# Interface mutations in a minibinder against a UPF0033 domain-containing protein

The starting design is a 70-residue minibinder whose second and third helices lie against the target, a UPF0033 domain-containing protein from Actinomycetes. All structures and changes in binding described here are computed, not measured.

Target sequence: MSGADESEVVDARGERCPLPVIRLARRVAERPHLRFVTVLATDPAAAHDVPAWCRMRGHRFVEARAEDGHTAYVVEVVRPSRPAAGP

Starting design: SRFEELVERAERLVREIYRLGAREAAEIAIDEIREIKRKYLSGGRRDAERDIALLIYMLTTLRRRLEEQQ

On binder helix 2, E24 forms a salt bridge with target R26, A25 and I28 rest on target I22, and E32 engages target W53 and R57. On helix 3, D51 and L54 meet target M56, while T61 and L62 lie against target loop residues C17 and P18. Binder E68 pairs with target R16, but binder R50 and R65 each face a like charge, target R55 and R16 respectively.

## 1. R50→D and Y57→K

Once R50→D and Y57→K are introduced, the predicted interaction with the target is essentially unaltered. The first mutation removes a positive charge beside target R55, and the second replaces a tyrosine that only grazes target D49. Both offer complementary charges, but the variant cannot be placed reliably enough to show whether they pair. Neither is kept.

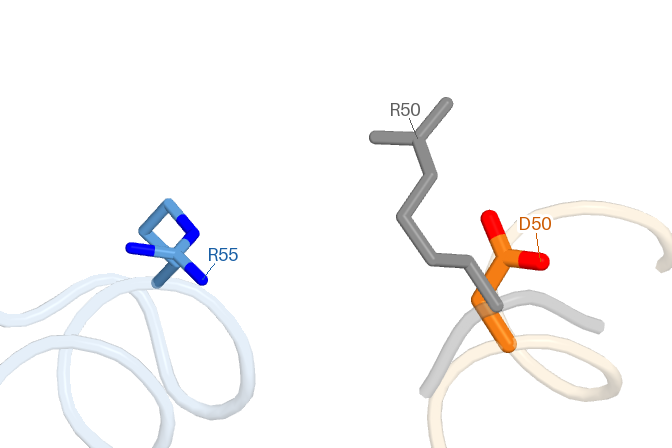
Binder R50→D beside target R55, with the old side chain in gray, the new one in orange and the target residue in blue. The close-ups each come from a single predicted structure, whose polar contacts are dashed; the discussion ignores those that don't recur across predictions.

## 2. R50→K

If R50→K goes ahead, the starting design is expected to be roughly matched as a binder. Lysine retains the positive charge but makes no lasting target contact, suggesting that the arginine's proximity to target R55 costs little. R50 stays.

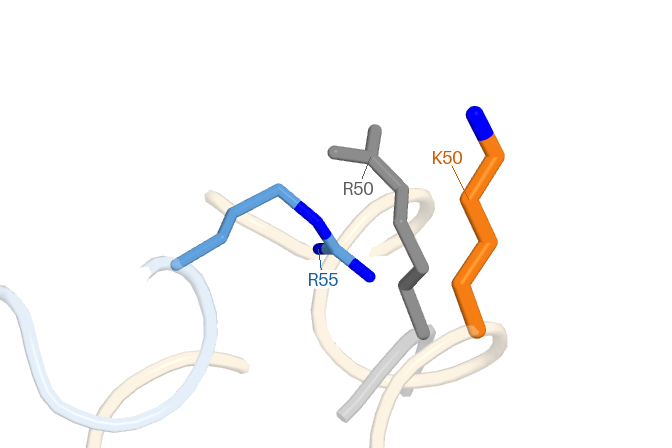
Binder R50→K beside target R55.

## 3. E27→L and T61→S

The variant with E27→L and T61→S shows a predicted loss in affinity and is dropped. Binder E27, on helix 2, only brushes target R26, whereas binder T61 rests against target C17. Losing the threonine's methyl group may loosen that packing, although the two effects cannot be separated.

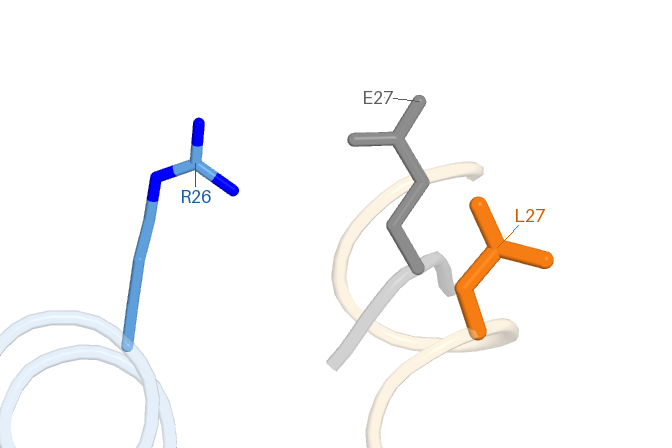
Binder E27→L beside target R26.

## 4. E32→K

E32→K, within binder helix 2, is predicted to disfavor binding. The glutamate forms a hydrogen bond with target W53 and a salt bridge with target R57. Lysine cannot accept that hydrogen bond and would probably repel the arginine, though its placement is uncertain. The mutation is discarded.

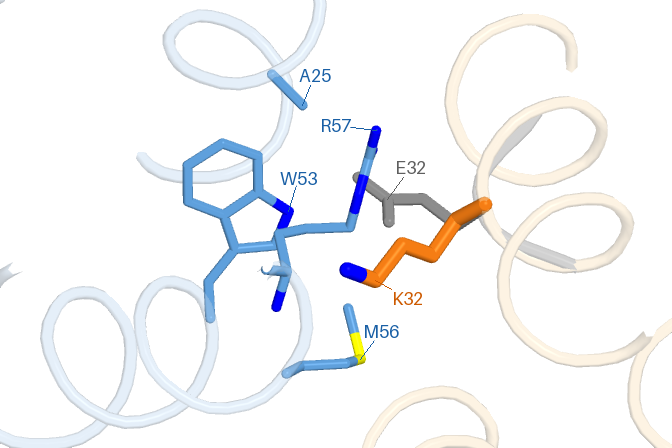
Binder E32→K, overlaid on the earlier pose, with target A25, W53, M56 and R57.

## 5. D51→I

Carrying D51→I, the binder is predicted to bind worse than the starting design, which is retained. Binder D51 lies against target M56, seemingly a suitable partner for a hydrophobic side chain. The variant has no dependable bound structure, and the contacts do not explain the loss.

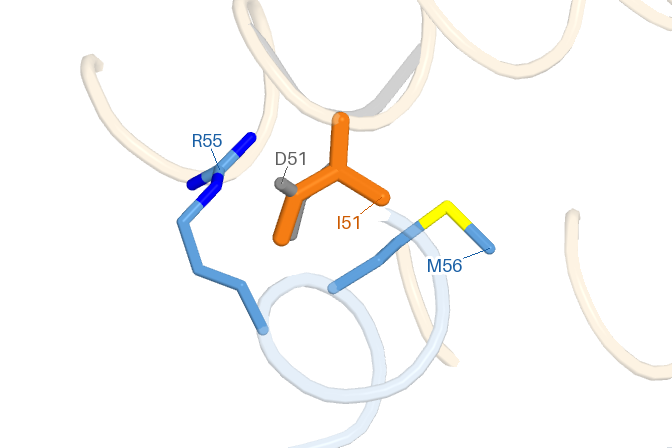
Binder D51→I, overlaid on the earlier pose, with target R55 and M56.

## 6. T61→I and E68→D

With T61→I and E68→D in place, the modelled interaction stays about as strong. Isoleucine adds nonpolar bulk where threonine meets target C17, while aspartate shortens the side chain that pairs with target R16. The new contacts are uncertain, and the mutations could be individually neutral or offset each other. Neither is carried forward.

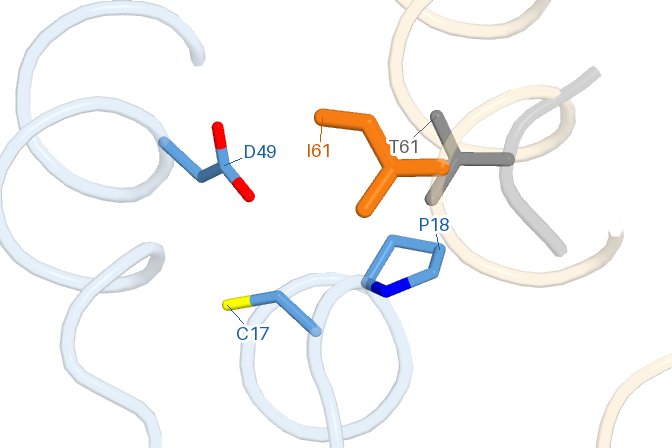
Binder T61→I with target C17, P18 and D49.

## 7. T61→L

If T61→L is made, the starting design is predicted to be outperformed. The residue's contact shifts from target C17 to P18, whose nonpolar ring plausibly suits the longer, hydrophobic leucine. Although binder I28 loses its contact with target I22, this variant becomes the best design so far.

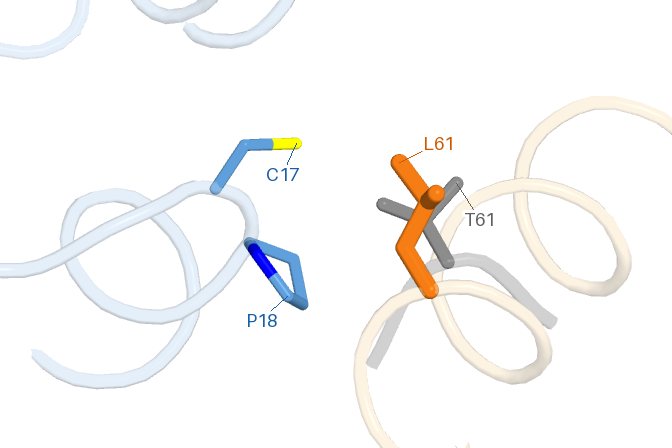
Binder T61→L with target C17 and P18.

## 8. E24→Q

For variant E24→Q, the computed result is a loss in affinity. Binder E24 lies along target R26 and forms a salt bridge with it. Glutamine is similar in size but neutral, so the charge probably matters, although the new contacts are unresolved. E24 is retained.

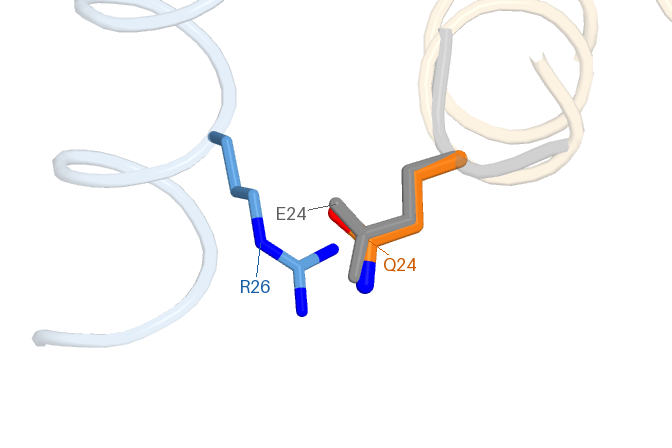
Binder E24→Q, overlaid on the earlier pose, with target R26.

## 9. L62→F

L62→F, on the binding face of helix 3, strongly disfavors predicted binding and is rejected. In the best design so far, L62 nestles against target P18 and I22. A rigid aromatic ring may be too bulky for this space, but no reliable arrangement emerges to confirm a clash.

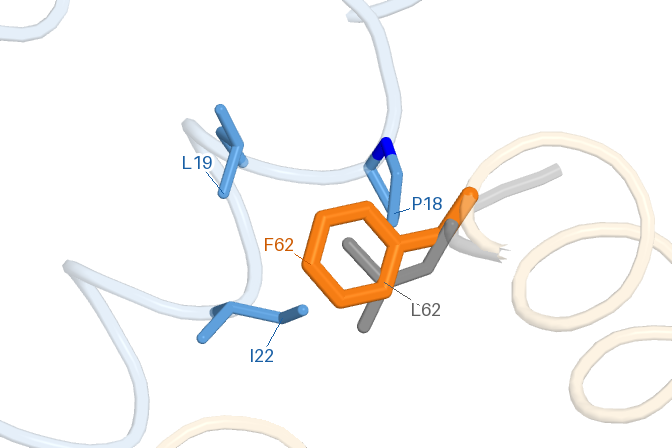
Binder L62→F with target P18, L19 and I22.

## 10. E32→H

With E32→H, the binder is expected to bind less well than the best design so far. At this stage, E32 hydrogen-bonds to target W53 and touches target M56 and R57. Histidine's contacts are unclear, but like lysine it removes the negative charge, pointing to a preference for an acid here. It is not adopted.

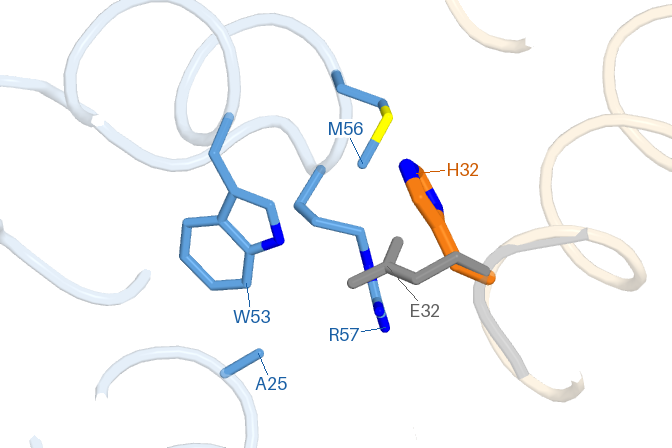
Binder E32→H, overlaid on the earlier pose, with target A25, W53, M56 and R57.

## 11. I28→L

Once I28→L is introduced, the predicted interaction weakens. Binder I28 sits against the target helix at A25 and R26. Leucine has the same volume but branches farther from the backbone, so shape is the likely issue, though the variant's fit is undetermined. Isoleucine stays.

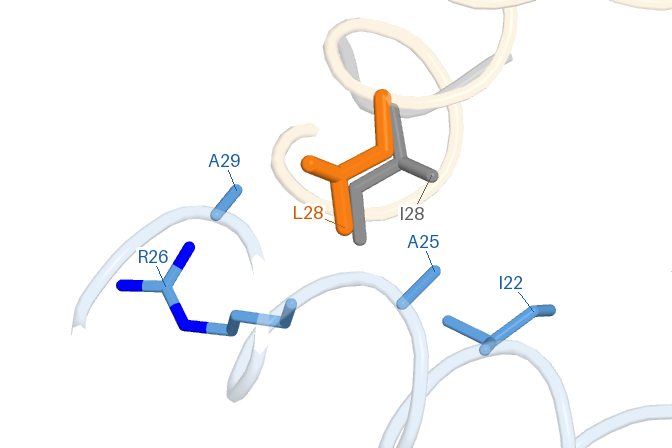
Binder I28→L, overlaid on the earlier pose, with target I22, A25, R26 and A29.

## 12. E32→D

If E32→D goes ahead, the best design so far is expected to be surpassed. The glutamate's hydrogen bond to target W53 disappears, while aspartate keeps the contact with target M56 and forms a salt bridge with target R57. The shorter acid apparently presents its charge to the arginine more favorably. D32 is carried forward with L61.

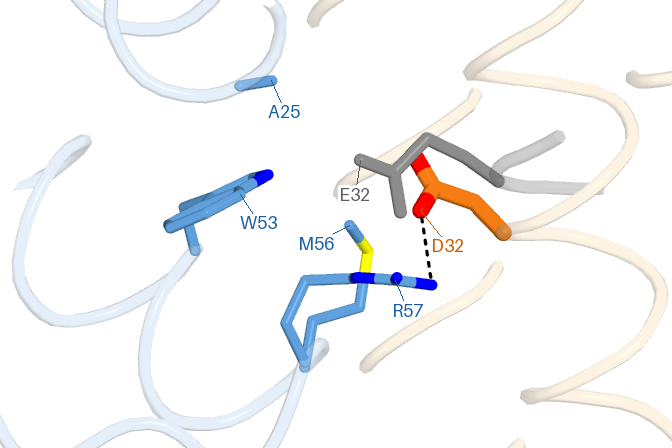
Binder E32→D with target A25, W53, M56 and R57.

## 13. L62→F alongside D32

Variant L62→F, now assessed with binder D32 present, shows a large predicted loss in affinity. Here the leucine rests on target P18, and the phenylalanine variant again has no trustworthy placement. The same result in both backgrounds suggests a local limit on size or shape, and L62 remains.

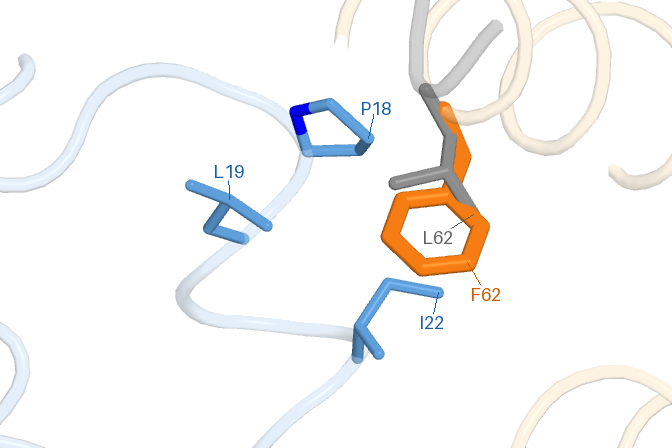
Binder L62→F with target P18, L19 and I22.

## 14. A25→I and R65→I

Together, A25→I and R65→I are predicted to favor binding strongly. On binder helix 2, A25 scarcely reaches target I22, whereas I25 packs against target I22 and R26. On helix 3, R65 hydrogen-bonds to the backbone of target C17 but presses against the like-charged target R16. I65 gives up that bond and contacts target R16 and L19.

Added hydrophobic packing and relief of repulsion could both contribute, and neither mutation can be credited alone. Both are kept, although binder D32 loses its contact with target M56.

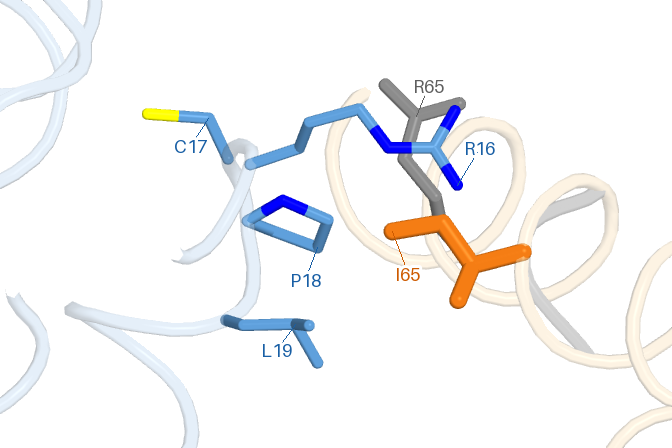
Binder R65→I with target R16, C17, P18 and L19.

## 15. L54→F

Carrying L54→F, the binder is predicted to bind better than the best design so far. Leucine at this helix 3 position touches target A52 and M56, while phenylalanine spreads across target H48, D49, A52 and W53. Binder D32 and I36 also gain contacts with target M56. This surface appears broad enough to reward an aromatic ring, and F54 is adopted.

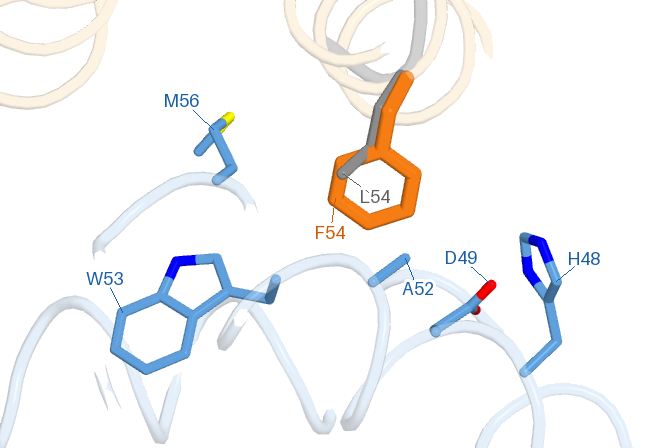
Binder L54→F with target H48, D49, A52, W53 and M56.

## 16. D32→R

Once D32→R is introduced, the modelled interaction weakens sharply. The salt bridge to target R57 gives way to two neighboring positive charges, and the residue no longer touches target M56. Binder I25 and I28 both lose contact with target R26, and I28 also parts from target A29, suggesting that repulsion unsettles helix 2. A new salt bridge from binder E35 to target R57 does not compensate, so D32 stays.

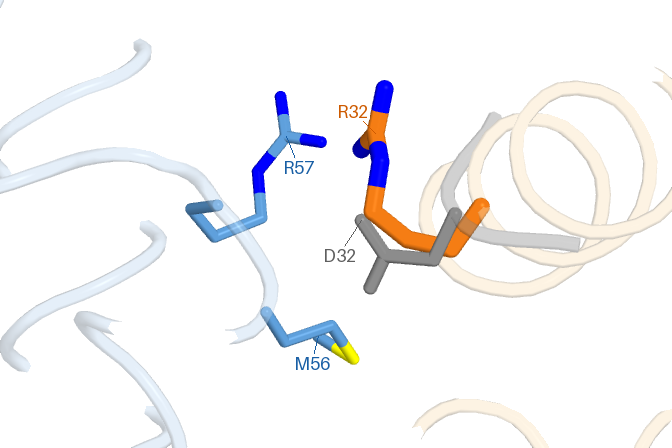
Binder D32→R with target M56 and R57.

## The resulting design and the target's preferences

The best design overall carries A25→I, E32→D, L54→F, T61→L and R65→I. It is predicted to bind far better than the starting design, and its interface is modelled with confidence.

Final sequence: SRFEELVERAERLVREIYRLGAREIAEIAIDDIREIKRKYLSGGRRDAERDIAFLIYMLTLLRRILEEQQ

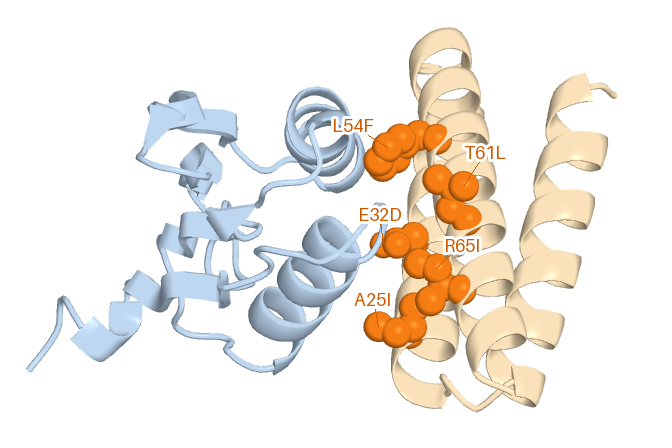
The whole final complex, with the target in pale blue, the binder in pale orange and side chains that differ from the start as orange spheres.

The predictions favor hydrophobic side chains of particular shapes. On binder helix 3, these are phenylalanine at 54 against target A52 and W53, and leucines at 61 and 62 against target P18 and I22. On helix 2, position 28 prefers isoleucine to leucine. Isoleucines at binder positions 25 and 65, tested only as a pair, extend the packing over target I22 and L19.

The predictions also favor acids facing the target's arginines: binder E24 opposite R26, and binder position 32, preferably aspartate, opposite R57. Binder E68 keeps its salt bridge to target R16, although its contribution is never isolated, and the changes tried at binder position 50 make little difference. The binder substitutions to avoid, on these predictions, are above all a positive charge at 32 and phenylalanine at 62, along with histidine at 32, glutamine at 24 and isoleucine at 51.